The starting design was a 119-residue nanobody, modelled against a phage tail assembly chaperone-like domain-containing protein from Achromobacter. It sat with both its CDR loops and one face of its framework against the target. All outcomes here are predictions drawn from computed structures of the two proteins together, and nothing was measured.

Target sequence: MAFVWKNSGWFESIEGGYRVDPEYKAELMTGQVIEHYIATAEDGRPYLEKRPDPTVENLAQAVRADRDELLRLSDWSQMPDVSESIRAAYVPYRQALRDITSQARFPMNVVFPEKPKAN

Starting nanobody: QVQLQESGGGLVQAGGSLRLSCAASGTPISIHDMGWYRQAPGKQREWVAGIDPDGDTNYADFVKGRFTISRDNAKNTVFLQMNSLKPEDTAVYYCNRYDRGSYLGYYPWGKGTQVTVSS

The two are predicted to dock like this:
Amino acid sequence: MAFVWKNSGWFESIEGGYRVDPEYKAELMTGQVIEHYIATAEDGRPYLEKRPDPTVENLAQAVRADRDELLRLSDWSQMPDVSESIRAAYVPYRQALRDITSQARFPMNVVFPEKPKAN
Amino acid sequence: QVQLQESGGGLVQAGGSLRLSCAASGTPISIHDMGWYRQAPGKQREWVAGIDPDGDTNYADFVKGRFTISRDNAKNTVFLQMNSLKPEDTAVYYCNRYDRGSYLGYYPWGKGTQVTVSS
């Protein structure tokens, strides 16, 4: 089965993407985990590019992006029609997310809080 | 810190099935692309399957419809259902995230879970 690379993602079929054979996709996916990431060439071809050595600022930005996404995904818990028990359970979780940059090891080895368990 | 714990491996006859689990702690997997990888003795680790935050799945060509990756975000766990197992599937299986431009890299690898398929 052929694969098409577009928008930093894989598709079975999409117009305007770059078609690759299955063996090349597997090579890219294997390499992406360790020291490389899948970049996109100007002609749309996916290839493995070696990750630059991260700066402290790059790591901090990545942690903040993850934190912001988790805050967005938990915004529902603070809406007016949510039960008080659910709202209260999420307050400390969301506060720990907002305080993620205060961890002593930030931006290295940050530990994200666990979501509240359902009642 | 972040820990990944793989389980569910074992010895099975060819044609059999196994369900692997990967429990994560210290980070929510819900916002990351997650994958399964395998490593046979004397070979390089290779990508097997992936699942993105939206639930879209990808598979290496050698899977050929035999494996299914899934996740349970509430349990912070990724699964690999492996059907129609073949001797060439014998390997240690690992989970991890793969990173599309973040400088955080991957989580520390777990010990993996051994899958052995006898003919």
């Amino acid at each position: 089965m052929a694969f098409v690379w577009k928008n930093s993602g894989w598709f079975e079929s999409i117009e305007g993407g770059y078609r690759v054979d299955p063996e090349y996709k597997a090579e890219l996916m294997t390499g992406q985990v360790i020291e490389h990431y899948i970049a996109t060439a100007e002609d749309g071809r996916p290839y493995l590019e070696k990750r630059p050595d991260p700066t402290v600022e790059n790591l901090a930005q990545a942690v903040r992006a993850d934190r912001d996404e988790l805050l967005r995904l938990s915004d529902w818990s603070q809406m007016p029609d949510v039960s008080e028990s659910i709202r209260a359970a999420y307050v400390p979780y969301r506060q720990a997310l907002r305080d993620i940059t205060s961890q002593a090891r930030f931006p290295m080895n940050v530990v994200f809080p666990e979501k509240p368990k359902a009642n | 810190q972040v820990q990944l714990q793989e389980s569910g491996g074992g010895l099975v006859q060819a044609g059999g099935s196994l369900r692997l689990s990967c429990a994560a702690s210290g980070t929510p997997i819900s916002i990351h692309d997650m994958g399964w990888y395998r490593q046979a003795p004397g070979k390089q680790r290779e990508w097997v399957a992936g699942i993105d935050p939206d639930g879209d799945t990808n598979y290496a060509d050698f899977v050929k419809g035999r494996f299914t990756i899934s996740r349970d975000n509430a349990k912070n766990t990724v699964f690999l259902q492996m059907n129609s197992l073949k001797p060439e599937d014998t390997a240690v299986y690992y989970c991890n995230r793969y990173d599309r431009g973040s400088y955080l890299g991957y989580y520390p690898w777990g010990k993996g879970t051994q899958v052995t398929v006898s003919s």

Residues are numbered sequentially along each chain, not by an antibody scheme. The binder's CDR1 residues P28 and I31 lay against a helical patch around the target's L70. Its framework residues Y37, W47 and W109 covered the target's K25, M29, T30 and V33, while CDR3 reached the target's R51, P52, N58 and A62. Each step made one or more swaps in the parent sequence, meaning the best design up to that point, and was compared with it.

The first step swapped I to R at position 31 in CDR1, where isoleucine had packed against the target's D66, E69 and L70. The variant, modelled in complex with the target, was seemingly a weaker binder. It had no reliable pose. Two nearby acids might look inviting for arginine, but the spot probably suited a compact hydrophobic side chain better.

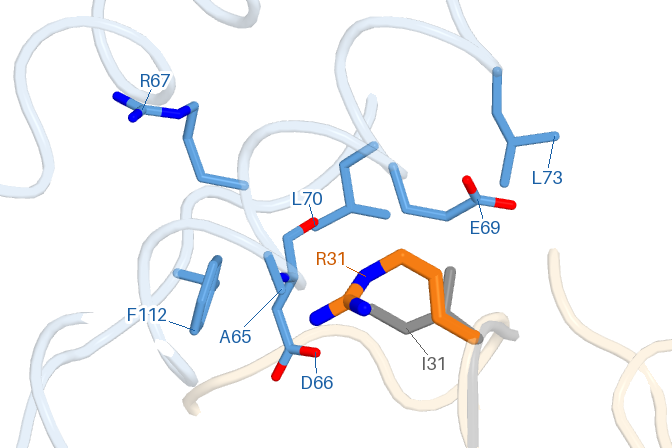
I to R at position 31, overlaid on the parent's pose near target D66, E69 and L70, with the old side chain gray, the new one orange and target residues blue. These views use one predicted model apiece and draw its polar contacts as dashes; only those that persist from model to model count as bonds in the text.

Next came two CDR3 swaps, L to I at position 104 and Y to R at position 106. The old residues had rested on the target's A62 and V33, respectively. With this pair, predicted affinity fell. The model could not place the binder confidently. Putting a charge beside a hydrophobic valine may have hurt, though neither swap was tested alone.

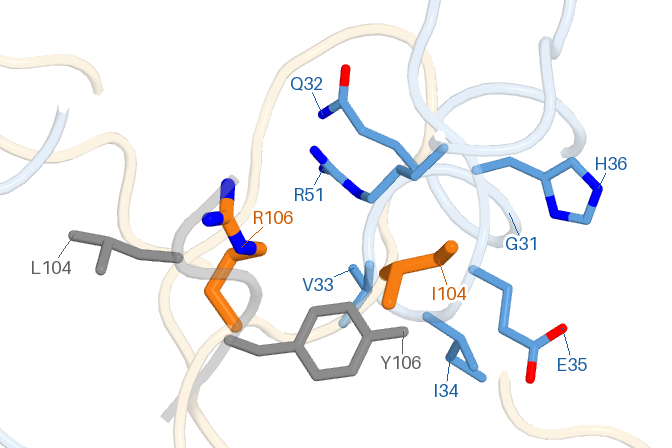
L to I at 104 and Y to R at 106, overlaid on the parent's pose near target V33, I34 and R51.

The third step combined D to N at position 33 in CDR1 with G to K at position 105 in CDR3. Neither old residue had touched the target consistently. The swaps made predicted binding much stronger, and this became the parent sequence. The new residues made no steady contacts either, but the binder's N96 and Y98 now packed on the target's V33, and its G101 backbone hydrogen-bonded to the target's R51. The effect was presumably indirect, through loop shape or charge, and cannot be assigned to either swap.

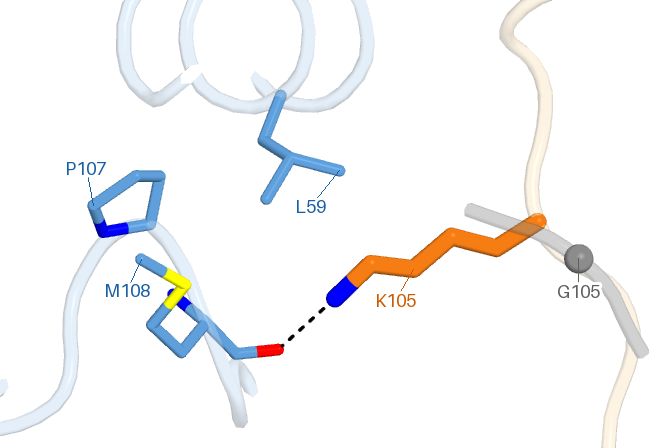
G to K at position 105, with target L59, P107 and M108.

In CDR2, the binder's N58 had hydrogen-bonded to the target's K25. The variant with N to D at position 58 was a weaker binder in the model. Aspartate formed a salt bridge with K25, and a few contacts appeared elsewhere. However, the binder lost backbone hydrogen bonds from G26 to target F112 and from D99 to target R51, along with D61's packing on target P22. Those losses may have outweighed the new charge pair.

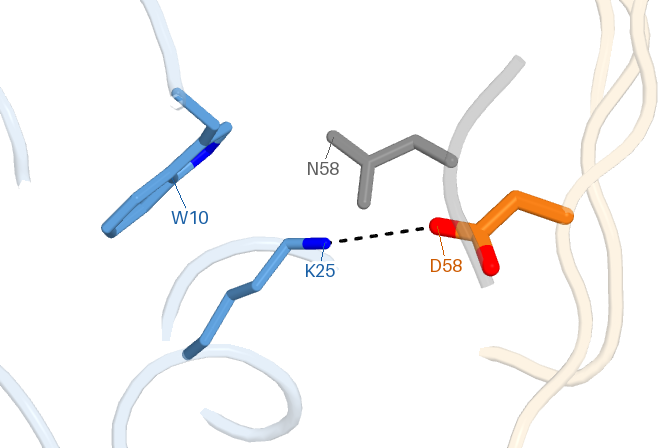
N to D at position 58, with target W10 and K25.

The following step swapped R to W at position 100, a CDR3 residue that had only grazed the target's S8, Q32, Y37 and I38. With tryptophan, computed affinity dropped. The ring merely brushed the target's Y37 and R51, apparently finding no pocket to reward its bulk.

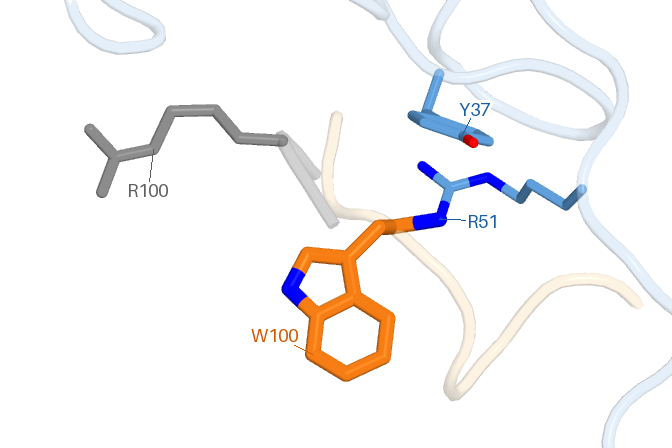
R to W at position 100 near target Y37 and R51, with the old binder overlaid on the new pose.

R to W at position 100 was then joined by I to L at position 31 and N to K at position 58. These replaced the binder's light touch around target S8, its packing on D66, E69 and L70, and its hydrogen bond to K25. The trio made predicted binding far weaker. No dependable pose emerged. Lysine facing the target's K25 could have been repulsive, and leucine branches differently from isoleucine, but their shares are unknown.

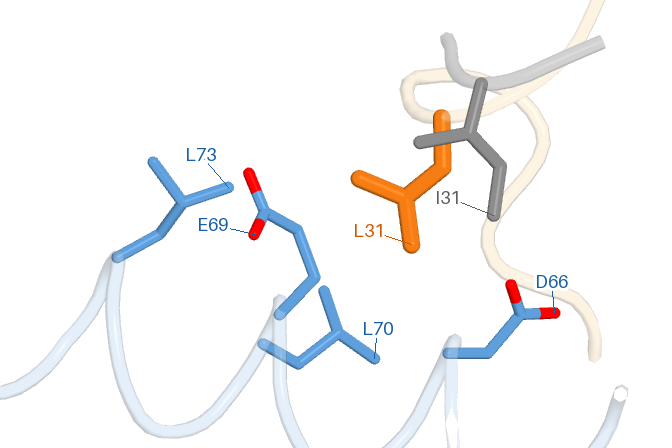
I to L at position 31, with target D66, E69, L70 and L73.

By now the binder's L104 only skimmed the target's R51 and A62. The variant with L to V at position 104 looked no different as a binder in the model, and the parent sequence stayed. Valine made no steady contact, while the neighbouring Y103 picked up the target's P54. Position 104 seemed to contribute little in this pose.

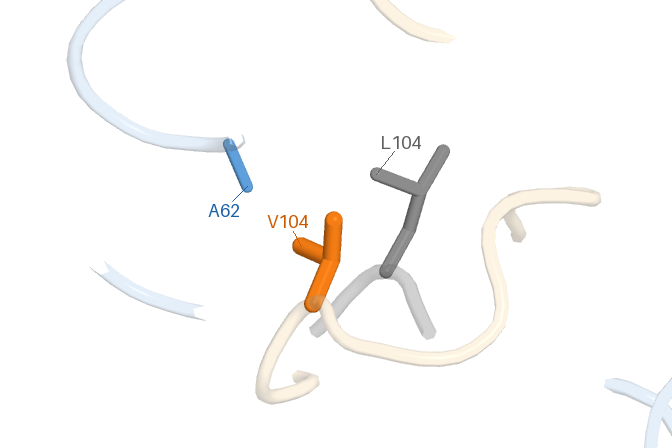
L to V at position 104, with target A62.

The next step paired N to E at position 58 with Y to L at position 103. The asparagine had bonded to the target's K25, and the CDR3 tyrosine had packed on the target's P52 and N58. With both swaps, predicted affinity declined. Glutamate formed a salt bridge with K25, but leucine hardly reached the target's R51 and Q61. Aromatic rings stack well on proline, so losing the tyrosine was a plausible cost.

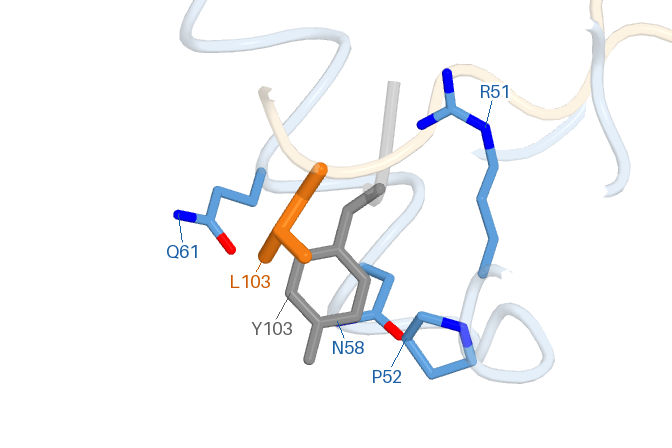
Y to L at position 103, with target R51, P52, N58 and Q61.

Back in CDR1, S to E at position 30 replaced a serine that had just brushed the target's L70. The swap made predicted binding stronger and entered the parent sequence. Glutamate packed on the target's L73 and formed a salt bridge with its K115, although the binder's Y98 lost contact with target V33. The longer side chain likely served twice, laying its carbons on the leucine and bringing its charge to the lysine.

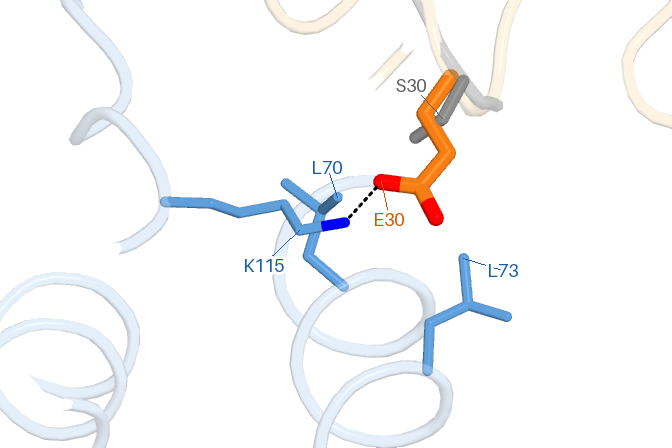
S to E at position 30, with target L70, L73 and K115.

Three swaps followed: N to D at position 58, G to R at position 101 and Y to G at position 103. The old residues had, respectively, bonded to the target's K25, bonded through the backbone to its R51, and packed on its P52 and N58. The modelled variant appeared to be a weaker binder. Aspartate held no steady contact, and the other two residues made only glancing ones. Removing the ring and loosening the loop with glycine may have been the main problem.

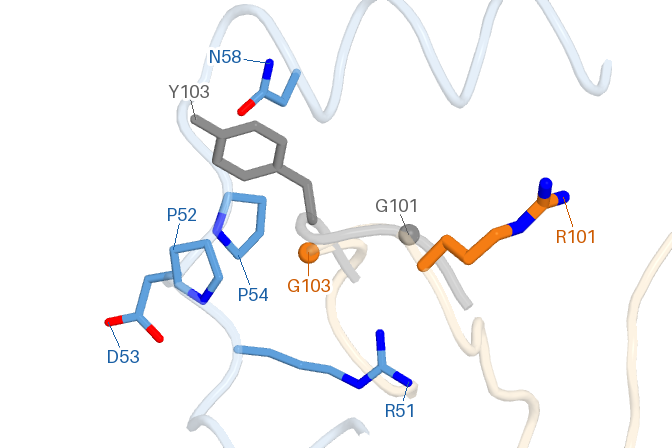
Y to G at 103 and G to R at 101, with target R51, P52, P54 and N58.

N to D at position 58 then returned alone, again replacing the hydrogen bond to the target's K25, now in a parent sequence carrying E30. Predicted affinity stayed about where it was, and the swap was not kept. The salt bridge to K25 formed without the earlier losses elsewhere. It seemed to be worth no more than the hydrogen bond, perhaps because water weakens charge pairs at a surface.

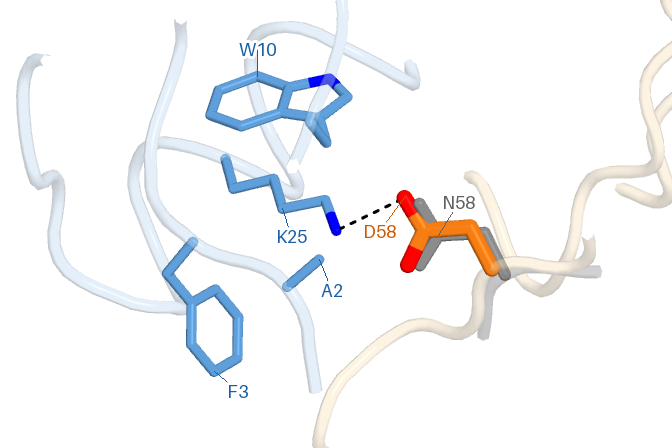
N to D at position 58, with target F3, W10 and K25.

Another step combined D to N at position 99 with Y to R at position 103. The aspartate's backbone had bonded to the target's R51, and the tyrosine had lain on the target's P52 and N58. These swaps made computed binding much weaker. Both new residues were left barely in contact, and the pose shifted. The binder's framework gained contacts with target V33 and I34, but its W47 lost target M29 and T30, and its E30 lost target L73. Removing an acid and adding a base near R51 may have unsettled the whole arrangement.

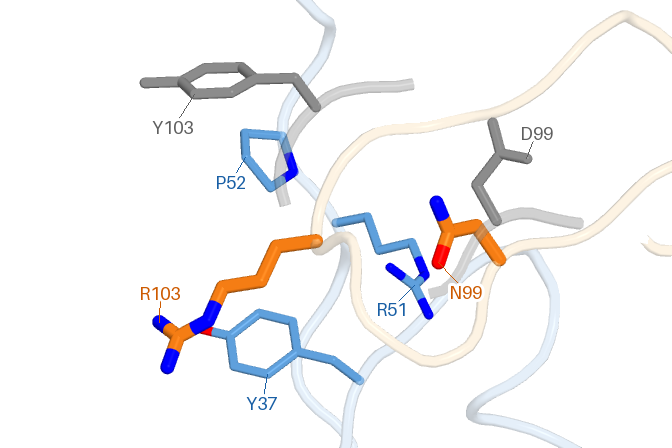
Y to R at 103 and D to N at 99 near target Y37, R51 and P52, with the old binder overlaid on the new pose.

Then came T to L at position 27, G to R at position 101 and L to V at position 104. The CDR1 threonine had no steady contact, the glycine's backbone bonded to the target's R51, and the leucine now packed on the target's I34 and R51. The variant, modelled with the target, was seemingly a stronger binder and became the parent sequence. The binder's R101 kept the backbone bond and added a salt bridge to the target's D66, while its L27 and V104 made little or no contact. That bridge was the likeliest contributor, though it was not isolated and had not formed when R101 accompanied G103.

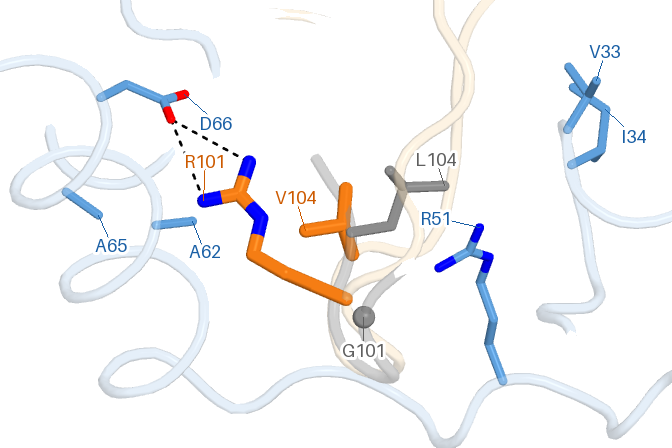
G to R at 101 and L to V at 104, with target I34, R51, A62 and D66.

The binder's Y98, in CDR3, now spanned the target's M29, Q32 and V33. With Y to T at position 98, predicted affinity fell. Threonine retained only V33, probably being too short to cover the stretch of helix that the ring had reached.

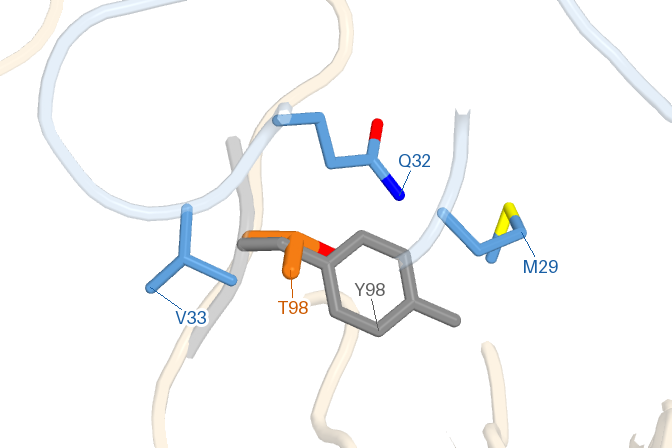
Y to T at position 98, with target M29, Q32 and V33.

The next swaps were Y to P at position 103 and K to A at position 105. The tyrosine had packed on the target's N58 and A62, and the lysine had grazed its P54. The pair made predicted binding far weaker. Proline met the target's P52 and alanine its R51, but the binder's S102 and Y106 lost their packing on target Y37 and I34. Proline's rigid backbone may have reshaped CDR3, although losing the lysine could also have mattered.

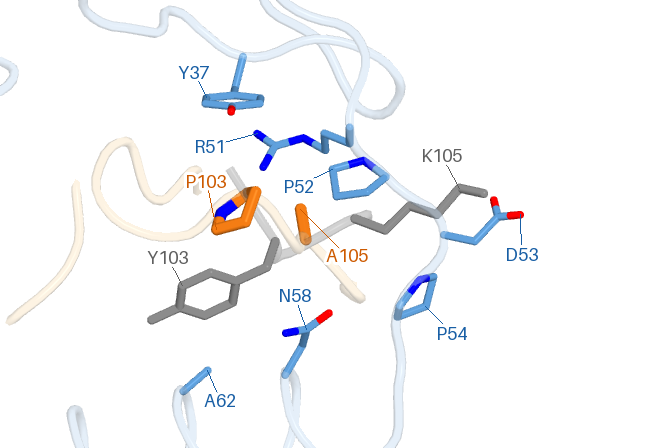
Y to P at 103 and K to A at 105, with target R51, P52, P54, N58 and A62.

I to H at position 31 was tried together with N to G at position 96 in CDR3. The isoleucine had sat on the target's D66, E69 and L70, and the asparagine on its V33. The variant was predicted to be a much weaker binder. Its placement was uncertain, perhaps because two separate patches had been disturbed at once.

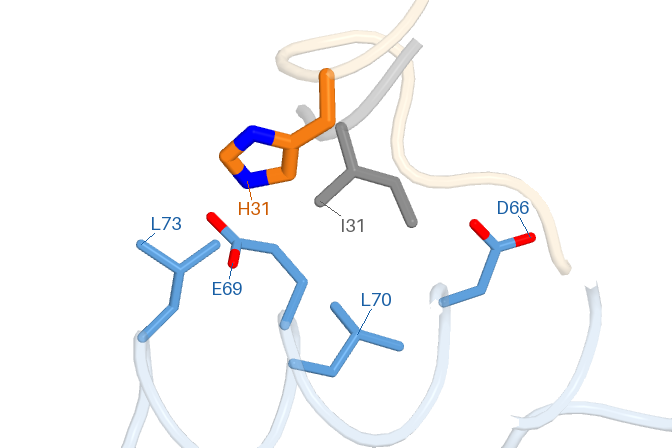
I to H at position 31, with target D66, E69, L70 and L73.

E to I at position 30 replaced the glutamate that had engaged the target's L73 and K115. With isoleucine, modelled affinity went down. Packing on L73 survived but the salt bridge did not, suggesting that the charge was an important part of glutamate's advantage.

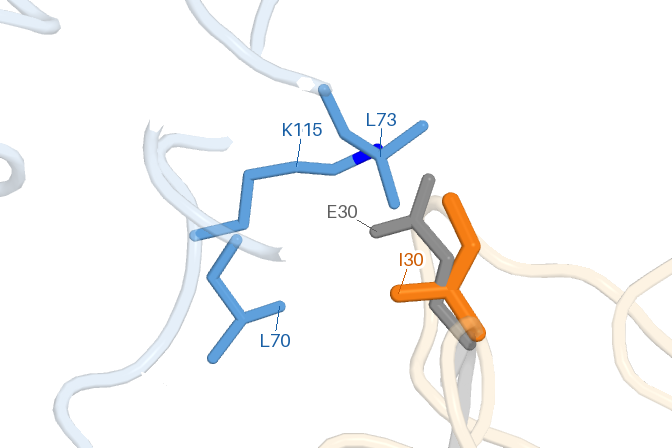
E to I at position 30, with target L70, L73 and K115.

A further step combined I to G at position 31, Y to W at position 98 and K to G at position 105. The old residues had covered the target's D66, E69 and L70, covered its M29, Q32 and V33, and skimmed its P54, respectively. The swaps made predicted binding far weaker. No trustworthy pose remained. Stripping away the isoleucine side chain was a likely cause, but the other two swaps may have contributed.

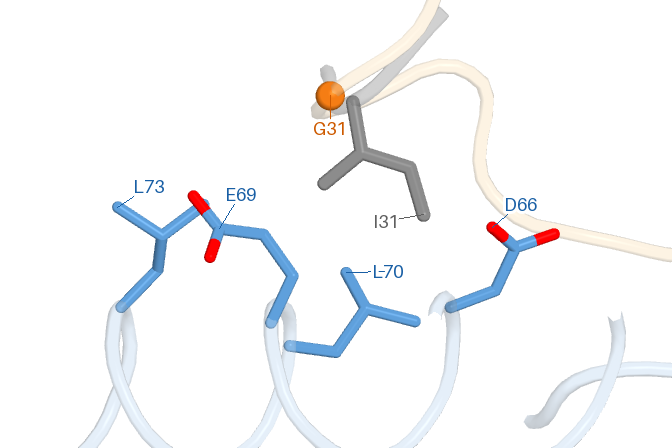
I to G at position 31, overlaid on the parent's pose near target D66, E69, L70 and L73.

The best design overall was therefore the parent sequence from the thirteenth step, carrying L27, E30, N33, R101, V104 and K105. It was predicted to bind far better than the starting nanobody, with a confidently modelled interface.

Final nanobody: QVQLQESGGGLVQAGGSLRLSCAASGLPIEIHNMGWYRQAPGKQREWVAGIDPDGDTNYADFVKGRFTISRDNAKNTVFLQMNSLKPEDTAVYYCNRYDRRSYVKYYPWGKGTQVTVSS

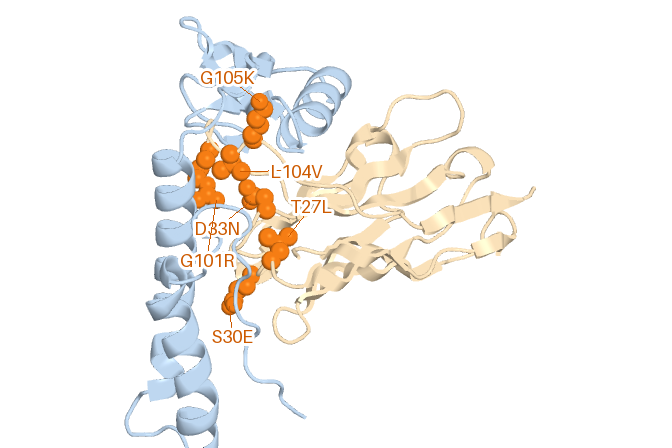
The whole final complex, with the target pale blue, the binder pale orange and the side chains that differ from the start as orange spheres.

For this target, the predictions favor a binder that covers several patches at once. Around the target's L70, they favor isoleucine at binder position 31, supported by P28, with glutamate at 30 reaching the target's L73 and K115. Over the target's M29 to I34, they favor broad aromatic packing from the binder's Y98, alongside its Y37, W47, Y106 and W109. In CDR3, the best design also held the target's R51 through the backbones of D99 and R101, paired R101 with the target's D66, and laid Y103 on the target's N58 and A62. Its N33 and K105 helped as a pair without steady contacts of their own.

The predictions argue against replacing the binder's I31 or Y103, since every variant that did so fared worse, though most carried other swaps too. They also disfavor shrinking Y98 to threonine, removing the charge at 30 or putting tryptophan at 100. An acid at binder position 58 could form a salt bridge with the target's K25, but never brought a predicted gain.